# Swapping side chains on a nanobody against a DUF4242 protein

The target is a DUF4242 domain-containing protein from Mycolicibacterium, and the sequence may be just one domain of it. Every structure and outcome here is computed, and none is measured.

Target: MGDGRSATNFLAEWYLADLAEATVDDITTRIRTATEVTTAEGAPIRLVATLAVPSDEVLYGVFDAASSDAVVAACLRAGFPQQRLSCDVLTRFASGAA

Starting nanobody: QVQLVETGGGLVQAGGSLRLSCATSGFISSSDVMGWYRQAPGKERELVASIFGSSIKMYADSVKGRFTISRDNAKNTISLEMNSLKPDDTAVYYCNIIPYSDLYEQNWGQGTQVTVSS

The two are predicted to dock like this:
Amino acid sequence: MGDGRSATNFLAEWYLADLAEATVDDITTRIRTATEVTTAEGAPIRLVATLAVPSDEVLYGVFDAASSDAVVAACLRAGFPQQRLSCDVLTRFASGAA
Amino acid sequence: QVQLVETGGGLVQAGGSLRLSCATSGFISSSDVMGWYRQAPGKERELVASIFGSSIKMYADSVKGRFTISRDNAKNTISLEMNSLKPDDTAVYYCNIIPYSDLYEQNWGQGTQVTVSS
């Protein structure tokens, strides 16, 4: 009987010219690795998902983090500082069965 | 650690152009992210442009259409072509390289001053 409700998350945006699917995987891996390093340094953060919209030239990242500072630090470490960060994000994942 | 040296800064009038260059002391792989950041007095360092792999480029909104980042693999350099400069572009410009294998510390140069007079 549980609803899958997540805590408030952070949404980062990057505006990337000529975004391609193969590159999305590489960027996602780099960001995820950066969150692991940032967590190891004492600022808990996890990359929940990336969403790429190539026609809009935008990559989104959803983070579960202790603070917006952790998100900024991880993105900077990855070499992809966010160009927009939304801090009051309500996230819901549609689940198949509970 | 990779050492980075920025060149090409200077004083220029509004509407002018400059080309910044960053020489690196080591090999640059396609998995490294290289970029230009800038810091004006009293402000935080901000991304200007970055390049990942051969063609993925990211620009700050304030410089799109005026600045171009490029990479010369044969010379282990990155460059920033800056056109239509504005007084608000005045800052110390830093290049950096963020190797995939070493995300614990970022590598920054000493910076080069760009001053745009009106």
């Amino acid at each position: 009987m549980g609803d899958g409700r997540s805590a408030t998350n952070f949404l980062a945006e990057w505006y990337l010219a000529d975004l391609a699917e193969a590159t999305v995987d590489d960027i996602t891996t780099r960001i995820r690795t950066a969150t692991e390093v940032t967590t190891a340094e004492g600022a808990p953060i996890r990359l929940v998902a990336t969403l790429a919209v190539p026609s809009d030239e935008v990559l989104y990242g959803v983070f579960d983090a202790a603070s917006s500072d952790a998100v900024v630090a991880a993105c900077l470490r990855a070499g992809f500082p966010q160009q927009r960060l939304s801090c009051d994000v309500l996230t819901r994942f549609a689940s198949g069965a509970a | 650690q990779v050492q980075l040296v920025e060149t090409g800064g200077g004083l220029v009038q509004a509407g002018g152009s400059l080309r910044l260059s960053c020489a690196t002391s080591g090999f640059i792989s396609s998995s490294d992210v290289m970029g230009w950041y800038r810091q004006a007095p009293g402000k935080e360092r901000e991304l200007v442009a970055s390049i990942f792999g051969s063609s993925i480029k990211m620009y700050a909104d304030s410089v799109k259409g005026r600045f171009t980042i490029s990479r010369d693999n044969a010379k282990n350099t990155i460059s920033l072509e800056m056109n239509s400069l504005k007084p608000d572009d005045t800052a110390v410009y830093y290049c950096n390289i963020i190797p995939y294998s070493d995300l614990y510390e970022q590598n920054w140069g000493q910076g080069t001053q760009v001053t745009v007079s009106s």

Numbering is sequential along each chain and follows no antibody scheme.

The nanobody's CDR1 meets the target's helical Arg30 through Ser31 and Val33, and Val33 also touches the target's Gly79–Phe80 loop. In CDR2, Phe52 lies against that same helix, while Ile56 and Met58 reach the target's Leu16 strand. In CDR3, Ile98, Tyr100, Leu103 and Tyr104 follow the target's helical surface. Framework residues Tyr37 and Leu47 touch the target's Leu76 and Pro81, respectively.

Each design is made from, and compared with, the best so far, called the baseline. Swaps are always in the nanobody.

## Design 1: Tyr100 to Leu

What happens when this CDR3 ring becomes an aliphatic branch?

Prediction: Binding is stronger. Tyr100 rested against the target's Thr29, whereas Leu100 meets Arg30, whose long hydrocarbon stem can accommodate nonpolar neighbors. The smaller side chain probably fits this helix more easily, although the nanobody's Phe52 loses contact with the target's Thr23. Leu100 joins the baseline.

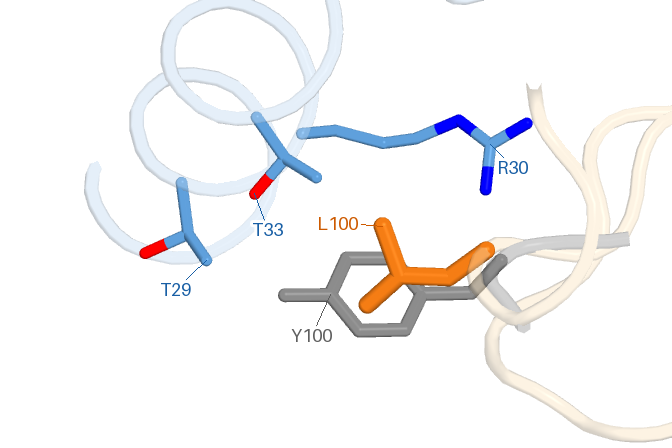
Tyr100 to Leu beside target Thr29, Arg30 and Thr33, with the old side chain gray, the new one orange and target residues blue. Dashes in these pictures mark polar contacts in a single prediction; some don't hold up in repeat predictions, and the text doesn't count them.

## Design 2: Ser101 to Tyr

How does a larger side chain fare at the next CDR3 position?

Prediction: This design binds more weakly. Ser101 had no lasting target contact, and Tyr101 only grazes the target's Thr29. Meanwhile, the nanobody's Met58 loses the target's Gln83. The ring seems to find little to bury against, and Ser101 stays.

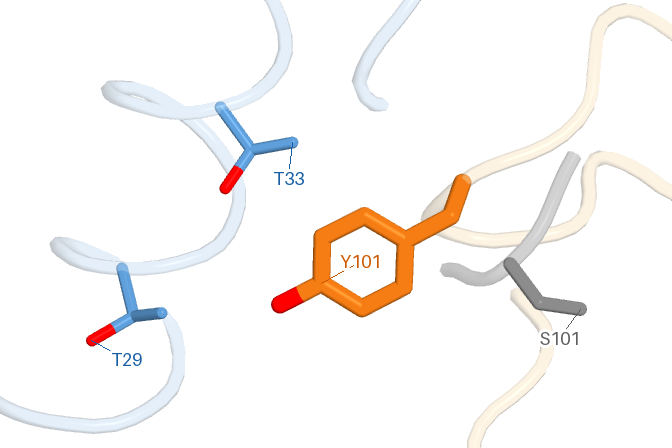
Ser101 to Tyr, with target Thr29 and Thr33.

## Design 3: Tyr59 to Leu

What does exchanging this CDR2 tyrosine do?

Prediction: Binding is essentially unchanged. Both residues merely brush the target's Gln83, so the side chain probably contributes little. The baseline keeps Tyr59.

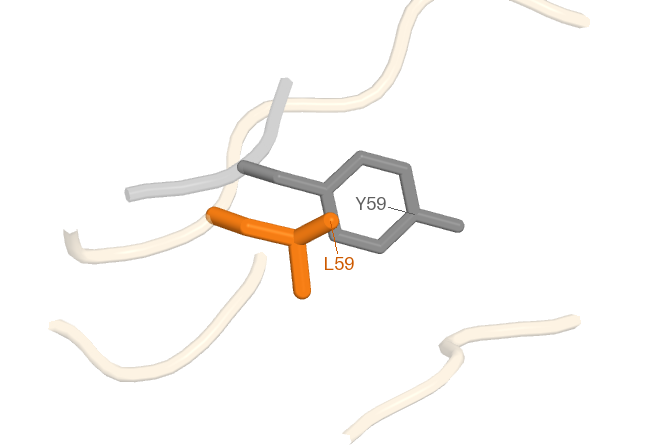
Tyr59 to Leu, with no target residue near enough to draw.

## Design 4: Val33 to Tyr

What follows from an aromatic ring at this CDR1 position?

Prediction: Binding is far weaker. Val33 nestled among the target's Arg30, Gly79 and Phe80, and with Tyr33 the nanobody cannot be placed reliably. The space between helix and loop is probably too tight for a ring. Val33 stays.

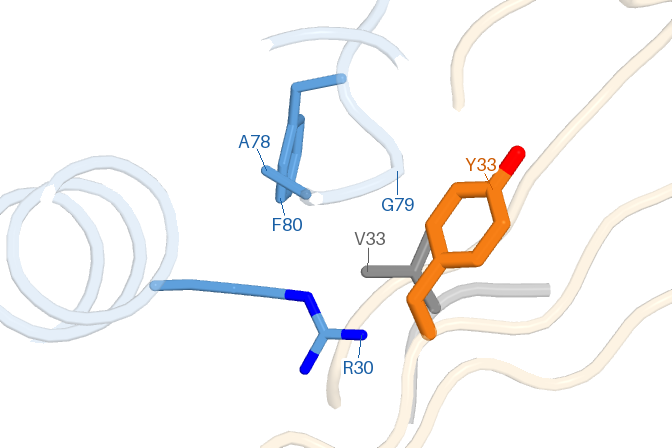
Val33 to Tyr, with target Arg30, Ala78, Gly79 and Phe80.

## Design 5: Val33 to Asp and Leu100 to Glu

How do two acidic side chains affect binding?

Prediction: They leave it far weaker, with no dependable binding arrangement. Both original residues touched the target's Arg30. Acids can pair with arginine, but shedding water to bury them is costly, which may explain the result. Neither swap can be blamed individually, and neither is kept.

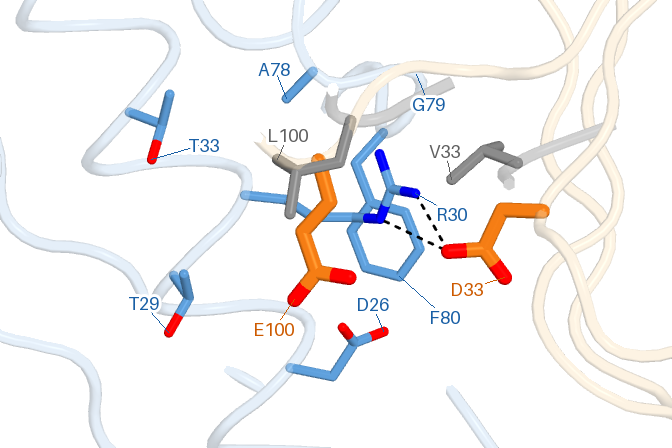
Val33 to Asp and Leu100 to Glu, with target residues including Arg30, Gly79 and Phe80.

## Design 6: Ser31 to Tyr

What comes of enlarging this CDR1 serine?

Prediction: Binding stays about level. The backbone hydrogen bond to the target's Arg30 survives, as it needs no particular side chain. Tyr31 adds contact with the target's Asp26 to no evident benefit, so Ser31 remains.

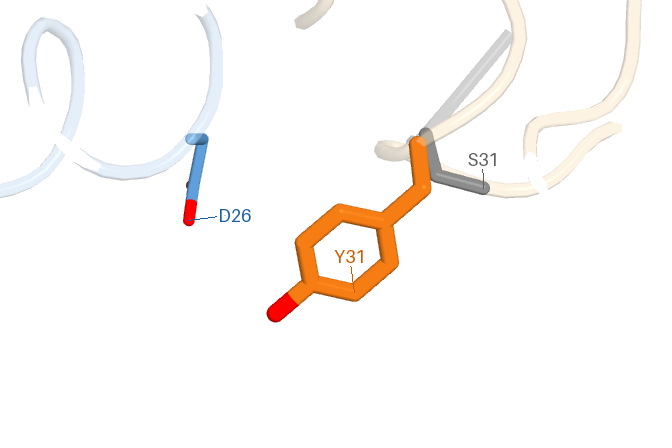
Ser31 to Tyr, with target Asp26.

## Design 7: Ser31 to Asn, Phe52 to Pro and Tyr104 to Trp

What is the effect of one swap in each CDR?

Prediction: Binding becomes far weaker, and the nanobody's placement is uncertain. Previously, Ser31 hydrogen-bonded to the target's Arg30, Phe52 covered its Asp26, Ile27, Arg30 and Phe80, and Tyr104 touched its Val37. Proline could remove much of that cover and distort CDR2, but the effects cannot be separated. All three swaps are dropped.

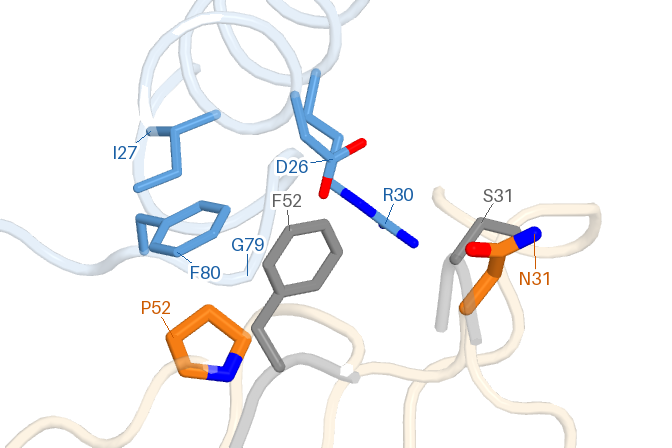
Phe52 to Pro and Ser31 to Asn, with target Asp26, Ile27, Arg30, Gly79 and Phe80.

## Design 8: Leu100 to Phe and Leu103 to Ile

How does CDR3 respond to differently shaped nonpolar side chains?

Prediction: The result is weaker binding. Phe100 touches the target's Thr29 as well as Arg30. Ile103 keeps the target's Ala34 and Arg77 but trades Thr33 for Arg30 and Ala78. Either the ring or isoleucine's earlier branching may fit less comfortably. Both leucines stay.

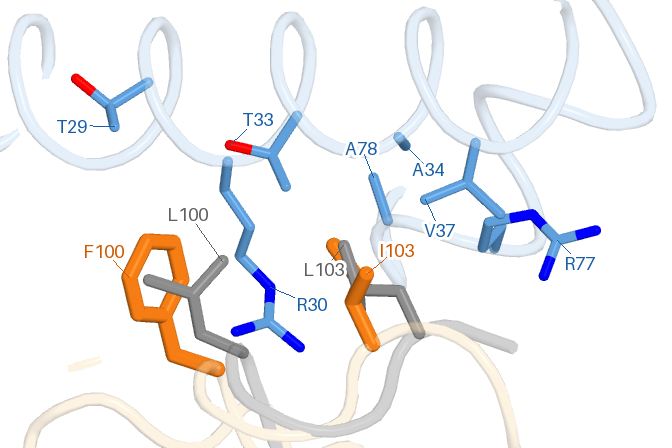
Leu103 to Ile and Leu100 to Phe, with target residues including Thr29, Arg30, Ala34 and Arg77.

## Design 9: Leu100 to Ala

What if this side chain is trimmed to a methyl group?

Prediction: Binding hardly changes, although Ala100 scarcely reaches the target's Arg30. Leucine's earlier advantage may therefore owe more to removing tyrosine than to its own contact. Leu100 is retained.

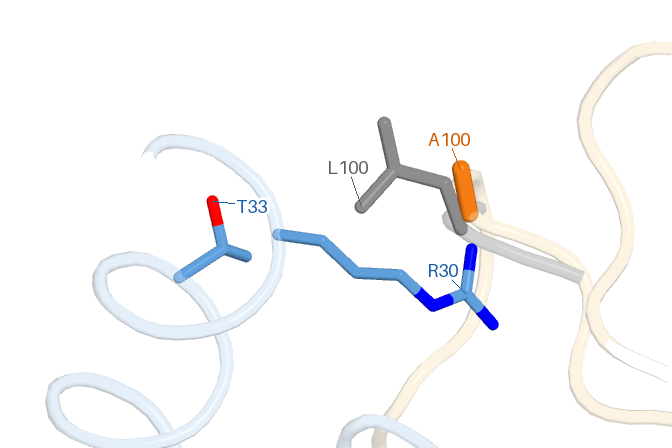
Leu100 to Ala, with target Arg30 and Thr33.

## Design 10: Ser31 to Thr and Ile56 to Pro

What do a threonine in CDR1 and a proline in CDR2 do together?

Prediction: They give stronger binding. Thr31 keeps the backbone bond to the target's Arg30. Pro56 retains isoleucine's contacts with the target's Leu16 and Thr23 and adds Ile27. Next door, the nanobody's Lys57 gains a backbone-to-backbone hydrogen bond with the target's Ala17 and a salt bridge with Asp18. Proline may hold CDR2 in a shape suited to that strand, though neither swap is tested alone. Both enter the baseline.

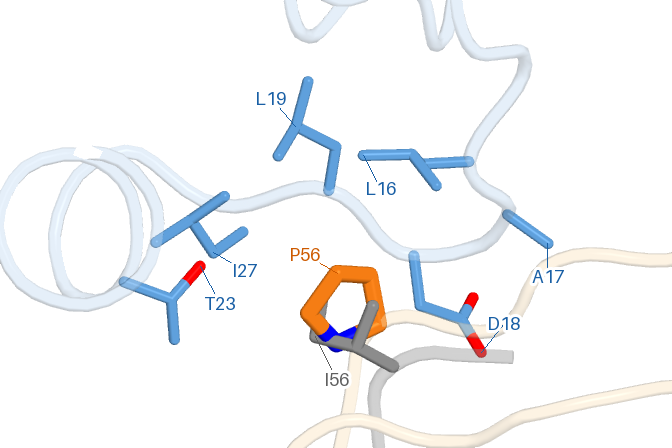
Ile56 to Pro, with target Leu16, Ala17, Asp18, Leu19, Thr23 and Ile27.

## Design 11: Thr31 to Trp and Phe52 to Thr

What happens when CDR1 gains a ring and CDR2 gives one up?

Prediction: Far weaker binding follows, without a trustworthy model of the complex. Thr31 had bonded to the target's Arg30 through its backbone, and Phe52 had spanned the target's Ile27 and Phe80. Threonine may be too short and polar for that patch, though Trp31 could also interfere. The baseline stands.

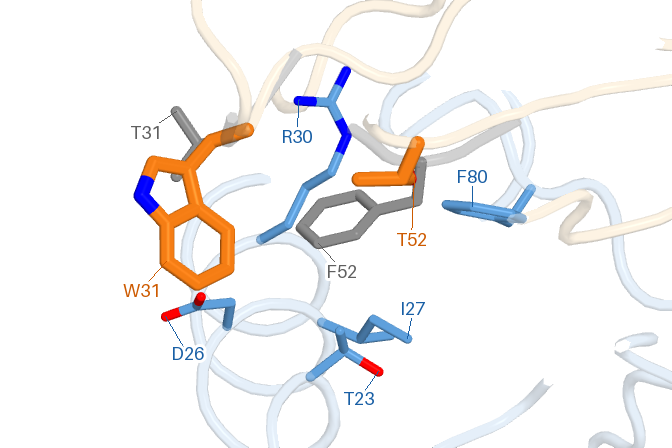
Thr31 to Trp and Phe52 to Thr, laid onto the earlier design's pose, with target Thr23, Asp26, Ile27, Arg30 and Phe80.

## Design 12: Phe52 to Leu

How does leucine compare with phenylalanine here?

Prediction: Leucine gives stronger binding. It keeps the target's Asp26, Ile27 and Phe80 while letting go of Arg30, and the nanobody's Ser50 gains a hydrogen bond to the backbone of the target's Gly79. A slimmer side chain that is still nonpolar may let CDR2 seat better. Leu52 is carried forward.

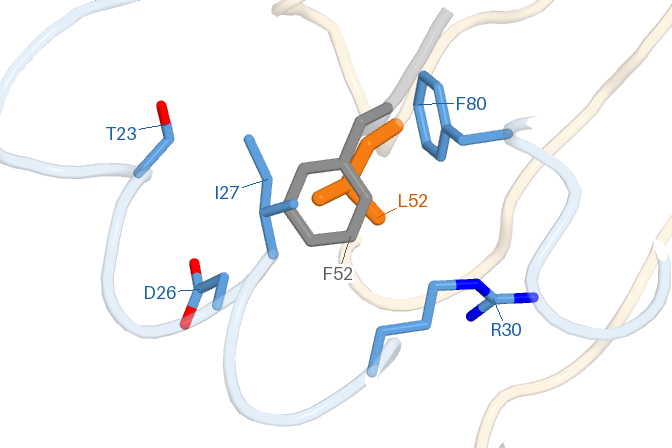
Phe52 to Leu, with target Thr23, Asp26, Ile27, Arg30 and Phe80.

## Design 13: Met58 to Phe

What does a rigid ring do in place of this flexible CDR2 side chain?

Prediction: Binding is much the same. Phe58 keeps the target's Phe80, Pro81 and Gln83 but loses Trp14 and Leu16, and the nanobody's Val33 loses the target's Gly79. The contacts do not explain why these losses cost so little. Met58 stays.

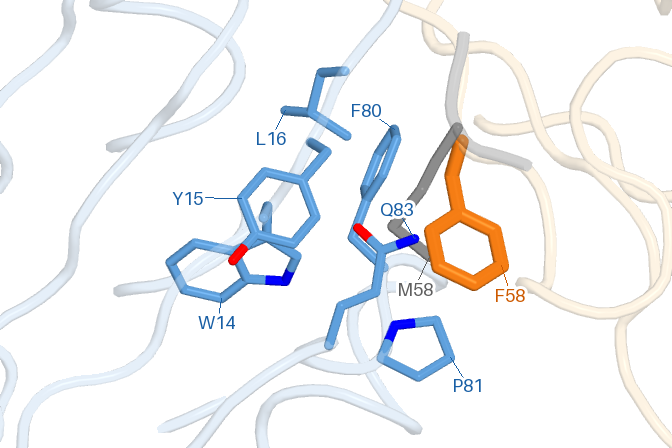
Met58 to Phe, with target Trp14, Tyr15, Leu16, Phe80, Pro81 and Gln83.

## Design 14: Tyr59 to Ile and Leu103 to Asp

How does this pair of CDR2 and CDR3 swaps fare?

Prediction: The pair binds far more weakly. Tyr59's backbone bond to the target's Gln83 fades to a glancing touch. Leu103 lay against the target's Thr33, Ala34 and Arg77, with a backbone bond to Arg77, whereas Asp103 holds no consistent contact. The nanobody's Val33 and Pro56 also lose contacts. Since position 59 tolerated leucine, placing a charge on a largely nonpolar surface is the likelier cause, though unproven. Neither swap is kept.

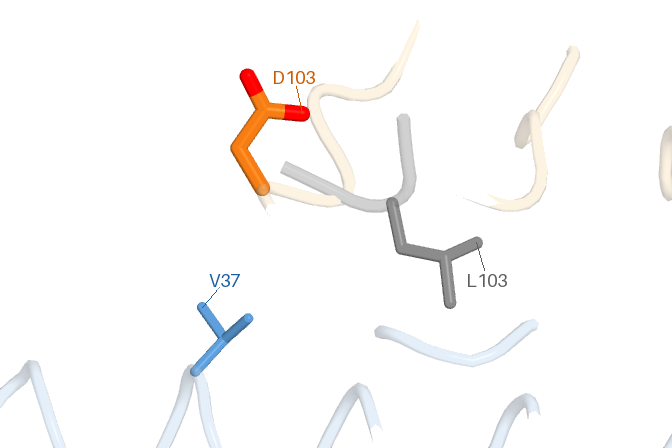
Leu103 to Asp, with the old binder laid onto the new pose and target Val37 drawn.

## Design 15: Leu100 to Tyr

What does the original tyrosine do in the current baseline?

Prediction: It weakens binding. Tyr100 keeps leucine's contacts with the target's Arg30 and Thr33, adds Thr29 and hydrogen-bonds to Thr33. These additions do not explain the result, but it agrees with Design 1 in suggesting that a ring fits poorly here. Leu100 remains.

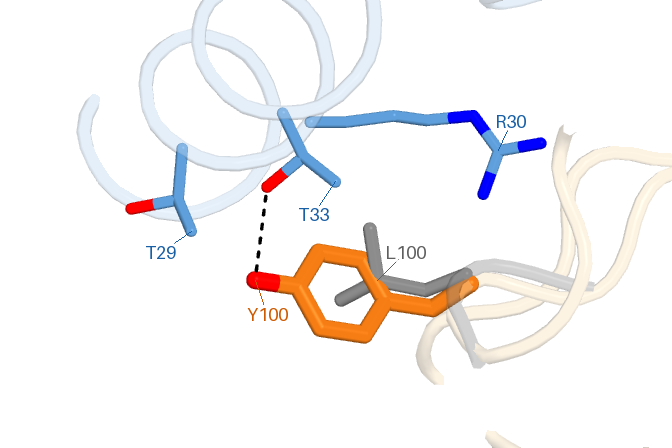
Leu100 to Tyr, with target Thr29, Arg30 and Thr33.

## Design 16: Val33 to Thr, Met58 to Phe and Ser101 to Tyr

What results from a hydroxyl in CDR1 and rings in CDR2 and CDR3?

Prediction: Binding comes out stronger. The nanobody's Thr33, similar in size to valine, still touches the target's Arg30 and Phe80, loses Gly79 and adds a hydrogen bond to Arg30. Phe58 again covers the target's Phe80, Pro81 and Gln83. Tyr101 now reaches the target's Val37, where serine had no steady partner.

Elsewhere, Leu100 gains the target's Ala34 and a backbone bond to Arg77, and Ile98 shifts its side-chain contact from the target's Arg30 to Gly79. Thr31 loses its bond to the target's Arg30, and Pro56 leaves the target's Thr23. Alone, Phe58 was neutral and Tyr101 unfavorable on an earlier baseline, so context may matter. Thr33 is never tested alone. All three swaps are kept.

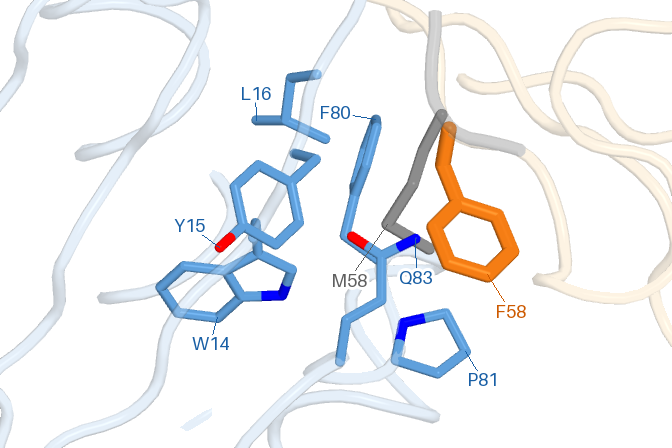
Met58 to Phe, with target Trp14, Tyr15, Leu16, Phe80, Pro81 and Gln83.

## The resulting nanobody

Design 16 is the best overall, with a confidently modelled interface and far stronger predicted binding than the start. Its changes are Thr31, Thr33, Leu52, Pro56, Phe58, Leu100 and Tyr101.

Final sequence: QVQLVETGGGLVQAGGSLRLSCATSGFISSTDTMGWYRQAPGKERELVASILGSSPKFYADSVKGRFTISRDNAKNTISLEMNSLKPDDTAVYYCNIIPLYDLYEQNWGQGTQVTVSS

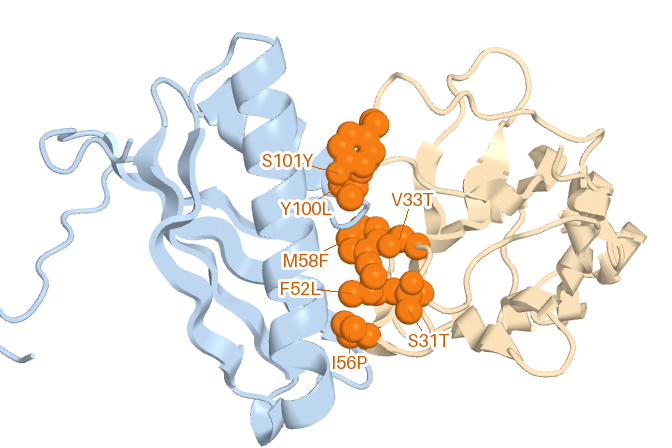
The final complex, with the target pale blue, the nanobody pale orange and side chains that differ from the start as orange spheres.

## What this target wants from a binder

Around the target's Ile27, Arg30 and Phe80, the predictions favor modest side chains: valine or threonine at nanobody position 33 and leucine at 52. Along the target's Leu16–Asp18 stretch, they favor the arrangement with Pro56, in which Lys57 supplies a backbone bond and a salt bridge. Methionine or phenylalanine at 58 covers the target's Phe80 and Pro81.

Against the target's helices, the predictions favor a nonaromatic, nonpolar residue at 100, with Tyr101 supported only in combination. Leucine is the best-supported choice at 103, although it is no longer among the final design's main contacts. Positions 31 and 59 each tolerate a substitution.

The predictions argue against rings at 33 and 100 and, less firmly because these swaps came in groups, against proline or threonine at 52 and acids at 33, 100 or 103. The nanobody's Asp102 ends up near the target's Glu41, a possible repulsion left untested.